The target was pyrroloquinoline quinone biosynthesis protein PqqD from Paracoccus sanguinis.

Target sequence: MVPYLPRGVRLAADPVRDLRVLQAPERALQLDPVGEAILTSLDGRTLDEIVAELAARYDAPEAVILSDVAGFLDDLIARRMVFVRSA

Starting antibody Fv, numbered sequentially along each chain: VH: QVQLVQSGAEVKETGESLNISCKVSGNSLTSGYISWVRQMPGNGLEWMGRILPPFSIINYRPSFQGHVTISADKSTSTAYLQWRSLKASDTAMYYCARSSRLFGLSYTGGGPLDIWGQGTMVTVSS VL: EIVMTQSPLTLPVTPGAPASISCRSSQSLLGITGVNYLDWYLQKPGQSPQLLIYLGSNRYSGVPDRFSGSGSGTDFTLKISRVEAEDVGVYYCMQNYRGFDFGQGTRLEIK

This is the structural model for those sequences.
Amino acid sequence: MVPYLPRGVRLAADPVRDLRVLQAPERALQLDPVGEAILTSLDGRTLDEIVAELAARYDAPEAVILSDVAGFLDDLIARRMVFVRSA
Amino acid sequence: QVQLVQSGAEVKETGESLNISCKVSGNSLTSGYISWVRQMPGNGLEWMGRILPPFSIINYRPSFQGHVTISADKSTSTAYLQWRSLKASDTAMYYCARSSRLFGLSYTGGGPLDIWGQGTMVTVSS
Amino acid sequence: EIVMTQSPLTLPVTPGAPASISCRSSQSLLGITGVNYLDWYLQKPGQSPQLLIYLGSNRYSGVPDRFSGSGSGTDFTLKISRVEAEDVGVYYCMQNYRGFDFGQGTRLEIK
Repeated sequence: MVPYLPRGVRLAADPVRDLRVLQAPERALQLDPVGEAILTSLDGRTLDEIVAELAARYDAPEAVILSDVAGFLDDLIARRMVFVRSA
Repeated sequence: QVQLVQSGAEVKETGESLNISCKVSGNSLTSGYISWVRQMPGNGLEWMGRILPPFSIINYRPSFQGHVTISADKSTSTAYLQWRSLKASDTAMYYCARSSRLFGLSYTGGGPLDIWGQGTMVTVSS
Repeated sequence: EIVMTQSPLTLPVTPGAPASISCRSSQSLLGITGVNYLDWYLQKPGQSPQLLIYLGSNRYSGVPDRFSGSGSGTDFTLKISRVEAEDVGVYYCMQNYRGFDFGQGTRLEIK
């Protein structure tokens, strides 16, 4: 599967508060570095490719990466801030 | 390698307070959630709650909320499980366990408990 | 709270024989991403629990390949292809979708 940001949802900065946010038309979600790293990986890659790349980038066990990525994306899909499509 | 080292066994009486500890070695407390798991004598495992120390995010199983307090001290890389007033039913083995996060805030519930402490036996006589 | 039900509760096994442990959840553990939020742990006698299988079917580092996890949604199975003496202990499933809930445990014994 390929996760992606739907139209109208984007990464943004709040320079006043020095925060990164995921901006949707009627709300914004505050992000930490892990959330930002996951969302910047939504560039047409599959979930498996994202997990493999992040595990290598952070020199971390795939169990940790898979748990973080899947849980984060499942939450955002439930909020309709991330969509999925077939590769 | 990350290790979780717990404080030693405790023998207490009902009504006493208790603070048991779980020290994270090999990495700082910023490496993920620390969960507390109870195992009553002859029984299975029961998740009690967790803390994400960098952000002091704490979640409790509702049945333990108000009965125990979970906390952490970042300067000593130590998580704590505390009782103000012990009951005989608090007699159990208590484990701490890590569910790792790479960074910061968690956006979802849990992850696998990949590293466990050795356990702290607490015995409460009435 | 998600109720996790294991069967059998006690499993006597001849050395070298296969073993199978069932875990059922009161709610689906399947995320939209296709991940099942179900882990398996082994607690050997006198020891802390240890992670065996994470997120349905993924074997944790250092776990022998005779251990495998399968299933989806509400029904999960842990299999041991050939039981060894060191496999004795209590096996727990745990959901990590909405908080954490353990199954009641399955005690594996050598007969």

All structures and binding effects described here were computed, and none was measured.

Round 1 combined VH L105F and VL I32N. VH L105 had made a backbone hydrogen bond to target D32, while VL I32 had made one to target D74 and rested on I77. The variant was far superior by the score and became the parent. VH F105 packed against target D32. VL N32 kept the earlier contacts, packed on target D74 and bonded to its backbone, and VH T108 gained hydrogen bonds to target D75. An amide may suit this site better than a hydrocarbon, although neither replacement was tested alone.

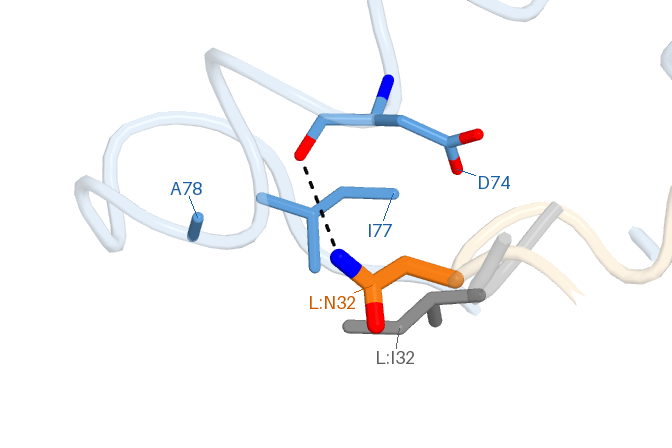
VL I32N beside target D74, I77 and A78, with the old side chain gray, the new one orange and target residues blue. Throughout, dashed lines are the polar contacts of just the one model drawn; the description keeps to bonds found in a majority of the models.

Round 2 tested VL Y37N in CDR-L1, where tyrosine had packed on target D74 and hydrogen-bonded to it and to the A70 backbone. By the score, the result was far inferior to the parent. No reliable pose emerged. Asparagine can also form hydrogen bonds, but probably lacked the reach and broad face needed against this helix.

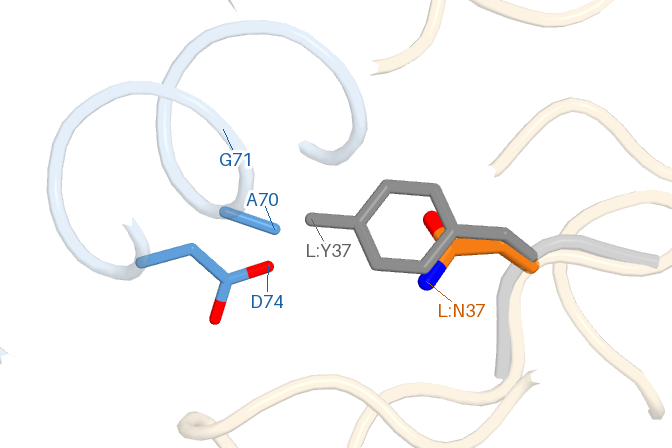
VL Y37N with target A70, G71 and D74.

Round 3 paired VH Y107T and T108E in CDR-H3. The tyrosine had lain on target G71 and F72, and the threonine had contacted G71 and D74 and bonded to D75. The score was essentially unchanged, so the parent was kept. VH T107 retained only target G71, and VH E108 had no persistent contact, suggesting that the lost interactions contributed little.

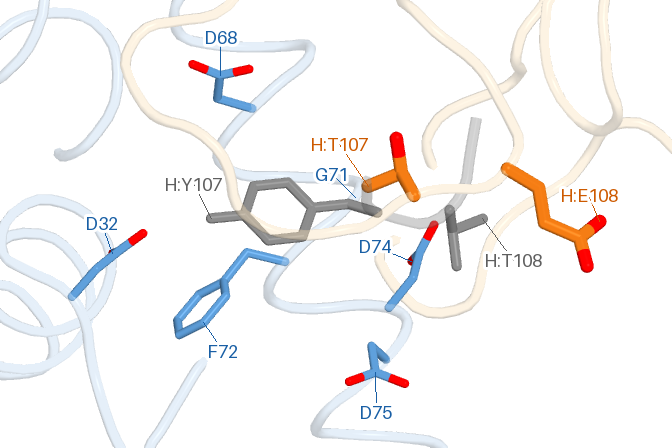
VH Y107T and T108E near target D32, D68, G71, F72, D74 and D75.

Round 4 introduced VH L102N and VL N58W. The leucine had packed on target Y58 and I65, with a backbone hydrogen bond to D68; the asparagine had only grazed target L66. This pair proved far inferior by the score, and its pose was uncertain. Placing an amide on a hydrophobic patch was a plausible cause, but the bulky tryptophan could also have interfered.

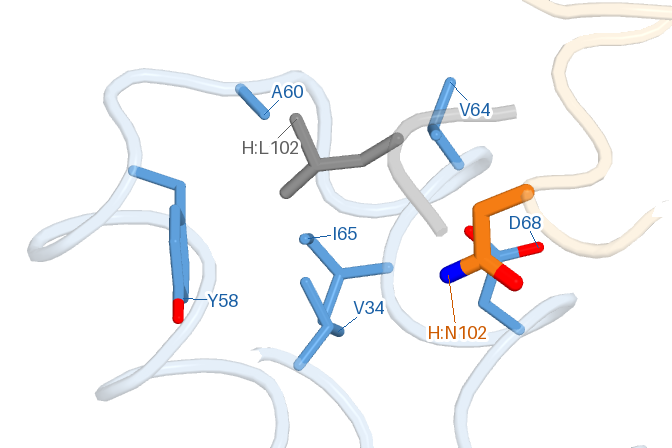
VH L102N overlaid on the parent's pose, with target V34, Y58, A60, V64, I65 and D68.

In round 5, VL Y37R removed the tyrosine bonded to target A70 and D74, and VL N58D altered the marginal contact with target L66. The score placed the variant far below the parent. It could not be positioned with confidence. Arginine might have paired with target D74, but apparently did not substitute for the ring, though the added aspartate clouded that inference.

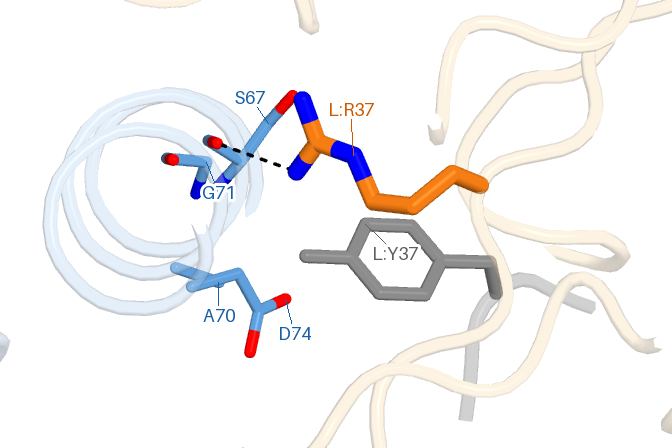
VL Y37R with target S67, A70, G71 and D74.

Round 6 enlarged the ring lying on target G71 and F72 through VH Y107W. The variant was comparable by the score and was not adopted. Tryptophan covered the same residues, while VH T108 lost its bonds to target D75. Extra aromatic surface seemed to offer little here.

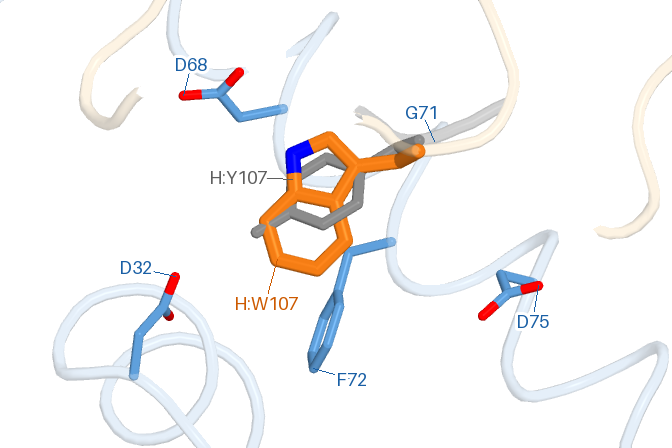
VH Y107W among target D32, D68, G71, F72 and D75.

Round 7 brought together VH P112L and VL L55F. Proline had brushed target A63 and S67, and leucine had packed against target L66 and S67. Neither variant nor parent was clearly superior by the score, and the parent stayed. VH L112 settled on target A63, VL F55 preserved the leucine's contacts, and VH T108 lost target D74 and D75. Both sites appeared to tolerate larger hydrophobic groups.

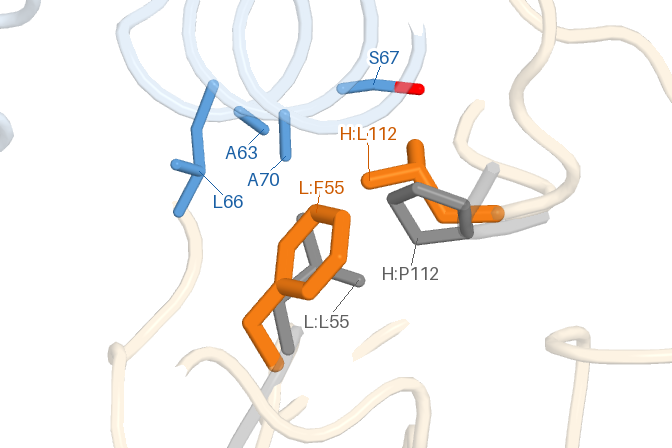
VL L55F and VH P112L with target A63, L66, S67 and A70.

Round 8 comprised VH S100W, at a serine just reaching target V64, and VL Y37H, at the tyrosine engaging target A70 and D74. A far inferior score followed, with no dependable pose. Histidine may have been too small and polar to replace tyrosine, or tryptophan may have crowded CDR-H3.

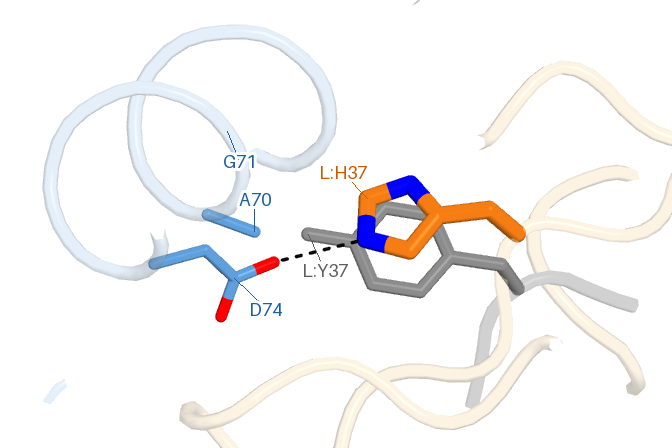
VL Y37H with target A70, G71 and D74.

The replacements in round 9 were VH F105Y and P112Y, at residues that had respectively packed on target D32 and skimmed A63 and S67. The variant was inferior by the score. Yet VH Y105 bonded to target D32 and packed on L31 and F72, while VH Y112 bonded to the backbone of target A63 and V64. These contacts did not explain the decline, although the new bonds may not have repaid the cost of stripping water from polar groups.

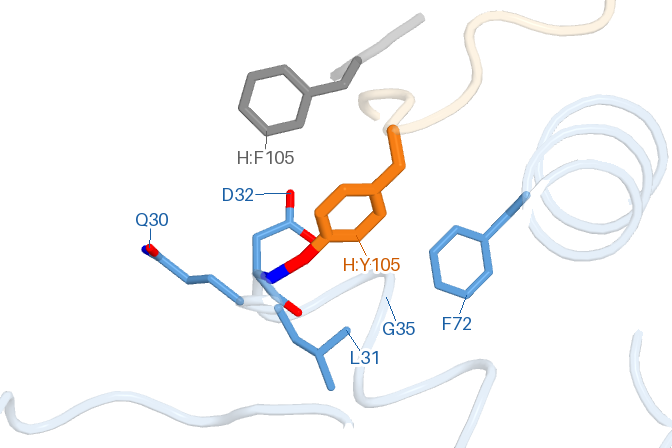
VH F105Y with target Q30, L31, D32, G35 and F72.

Round 10 made the single replacement VL Y37W, exchanging the tyrosine that had bonded to target A70 and D74. Superior by the score, this design became the parent. The indole lay across target S67, A70 and G71 without the tyrosine's hydrogen bonds, while VL N32 and VH T108 each gained one to target D74. Such small target side chains leave a shallow helical surface that probably suits a broad ring, consistent with the poor results for variants carrying asparagine, arginine or histidine.

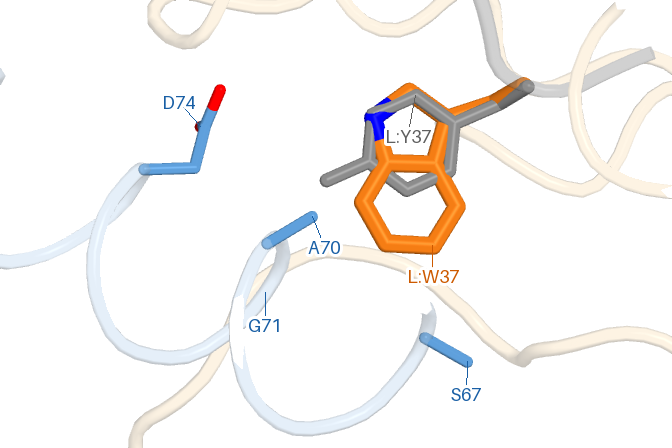
VL Y37W with target S67, A70, G71 and D74.

Round 11 joined VH S31N, at a CDR-H1 residue without a stable target contact, to VH S100R, at the serine resting on target V64. The score scarcely moved, and neither was retained. VH N31 remained unengaged and VH R100 still packed on target V64, apparently gaining nothing from its charge.

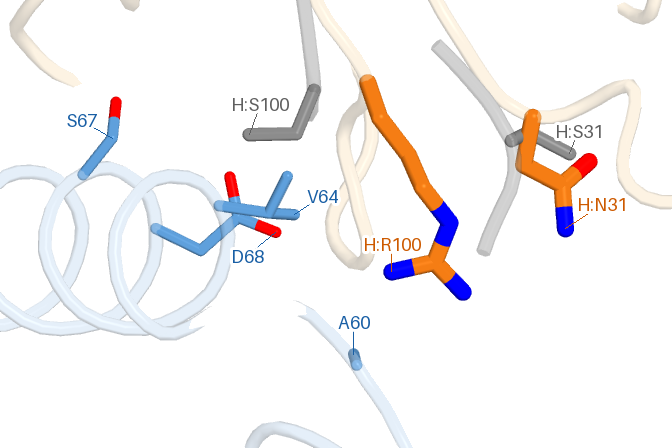
VH S100R and S31N near target A60, V64, S67 and D68.

Round 12 examined VH R101Y with VL Y54T. Arginine had lightly touched target D68, and the framework tyrosine had covered target E62, A63 and L66. Relative to the parent, the design was far inferior by the score. VH Y101 stayed marginal, and VL T54 kept only a glancing contact with target A63. Lost aromatic packing was a likely cause, though removing a positive charge near target D68 may also have mattered.

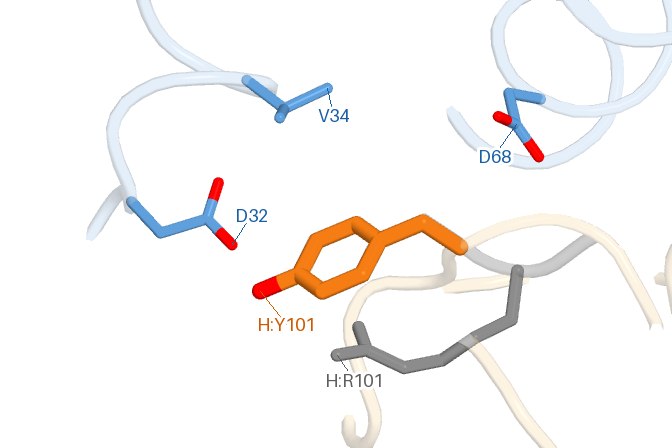
VH R101Y with target D32, V34 and D68.

Round 13 introduced VH L52D in CDR-H2 and VH S106R in CDR-H3, where neither original residue had consistently touched the target. The pair was superior by the score and was carried forward. Neither new residue made a steady contact, but VH F103 gained a backbone hydrogen bond to target D68. An indirect effect on loop shape was possible; the contacts gave no clear explanation.

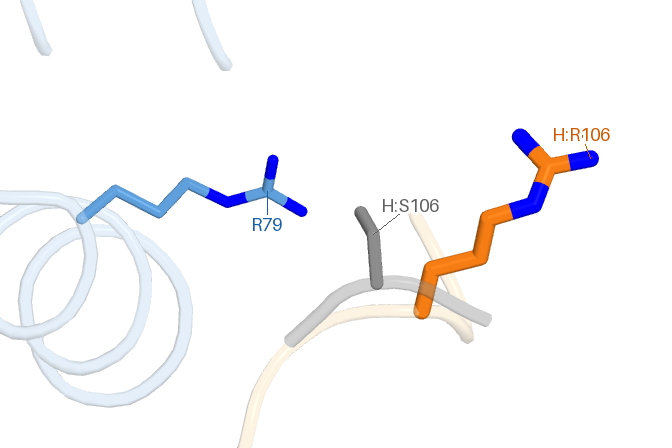
VH S106R with target R79.

Round 14 applied VH S100R alone to the new parent, whose serine grazed target V64 and S67. This time the score was far inferior. Arginine again packed on target V64, while VH T108 lost packing on target D74 and VL T33 on target A70, and other contacts formed. The contrast with round 11 suggested that tolerance of arginine depended on the surrounding sequence.

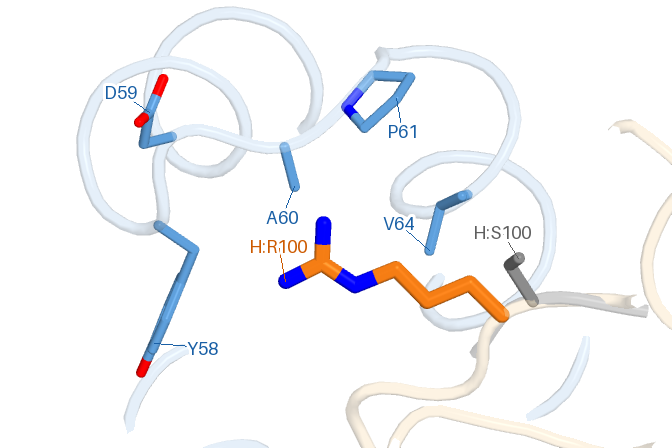
VH S100R near target Y58, D59, A60, P61 and V64.

Round 15 combined VH L29V, at a residue with no lasting target contact, and VH G111A, at a glycine bordering target S67. The variant ranked as inferior by the score. VH V29 faintly touched target D59, and VH A111 remained at the edge of target S67. These small differences explained little, though loss of glycine flexibility or altered CDR-H1 packing could have contributed.

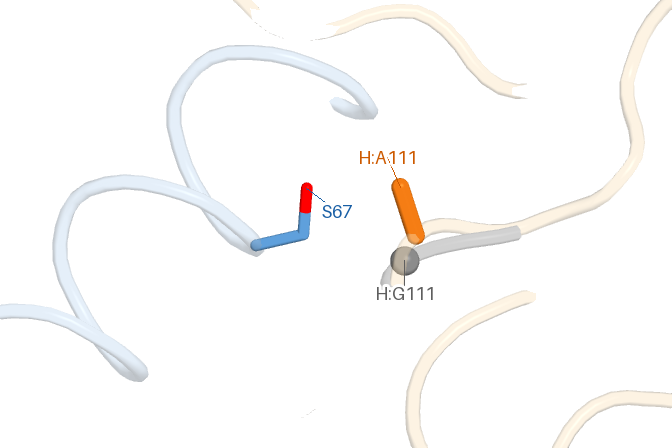
VH G111A beside target S67.

In round 16, VL Y97A truncated a CDR-L3 tyrosine that had only just reached target D74. The score judged the variant superior, making it the parent. Alanine made no steady contact, but VH F105 gained packing on target V34, I38 and D68, while VH F103 lost its contacts with target V34 and D68. Removing the ring may have let CDR-H3 seat VH F105 on the hydrophobic patch.

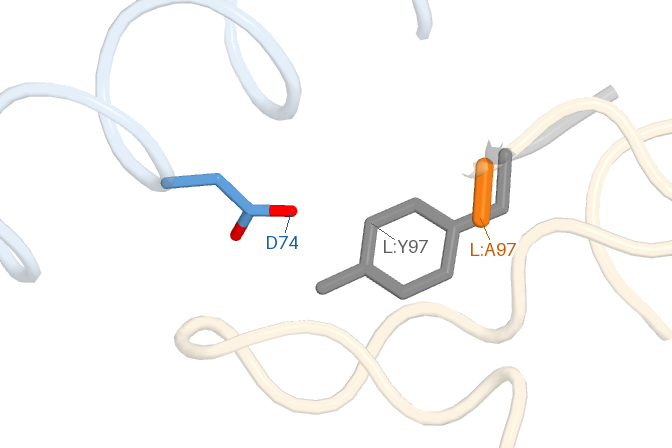
VL Y97A with target D74.

Round 17 tested VH R101K and G109A. The arginine had skirted target V64 and D68, and the glycine had lacked any regular contact. By the score the pair was level with the parent, which was retained. Lysine kept the charge and the same light contacts, and alanine stayed unengaged, so both replacements appeared conservative.

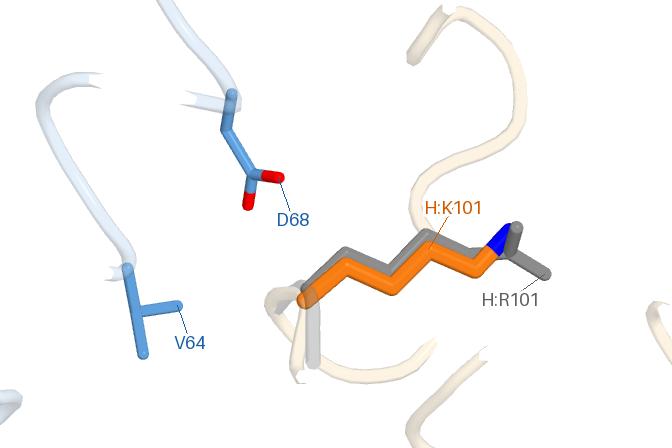
VH R101K with target V64 and D68.

The best design came from round 16 and carried VH L52D, L105F and S106R with VL I32N, Y37W and Y97A. It was far superior to the starting Fv by the score, and its interface was predicted with confidence.

Final sequence: VH: QVQLVQSGAEVKETGESLNISCKVSGNSLTSGYISWVRQMPGNGLEWMGRIDPPFSIINYRPSFQGHVTISADKSTSTAYLQWRSLKASDTAMYYCARSSRLFGFRYTGGGPLDIWGQGTMVTVSS VL: EIVMTQSPLTLPVTPGAPASISCRSSQSLLGNTGVNWLDWYLQKPGQSPQLLIYLGSNRYSGVPDRFSGSGSGTDFTLKISRVEAEDVGVYYCMQNARGFDFGQGTRLEIK

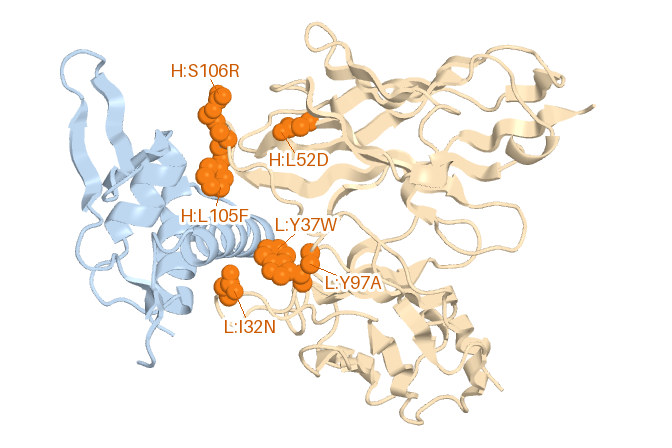
The final complex, with the target pale blue, the binder pale orange and side chains differing from the start as orange spheres.

Overall, the predictions favored a binder covering the target helix from A63 to I77 and the adjacent hydrophobic patch. The clearest preference was for a large aromatic at VL 37, ideally tryptophan, over target S67, A70 and G71. Target D74 was met by hydrogen bonds from VL N32, T33 and W37, while VL Y54 and a hydrophobic residue at VL 55 covered target A63, L66 and S67. In CDR-H3, the favored design placed leucine at VH 102 against target V34, Y58 and I65, and phenylalanine at VH 105 against target V34, I38 and F72. A small residue was preferred at VL 97, whereas VH 107 accepted several side chains.

The predictions disfavored smaller polar or charged residues at VL 37 and, in the later parent, arginine at VH 100. Paired replacements also cautioned, less conclusively, against a polar residue at VH 102, shortening VL Y54, changing VL N58 and placing tyrosines at VH 105 and 112. Additional hydrogen bonds alone did not ensure better predicted binding.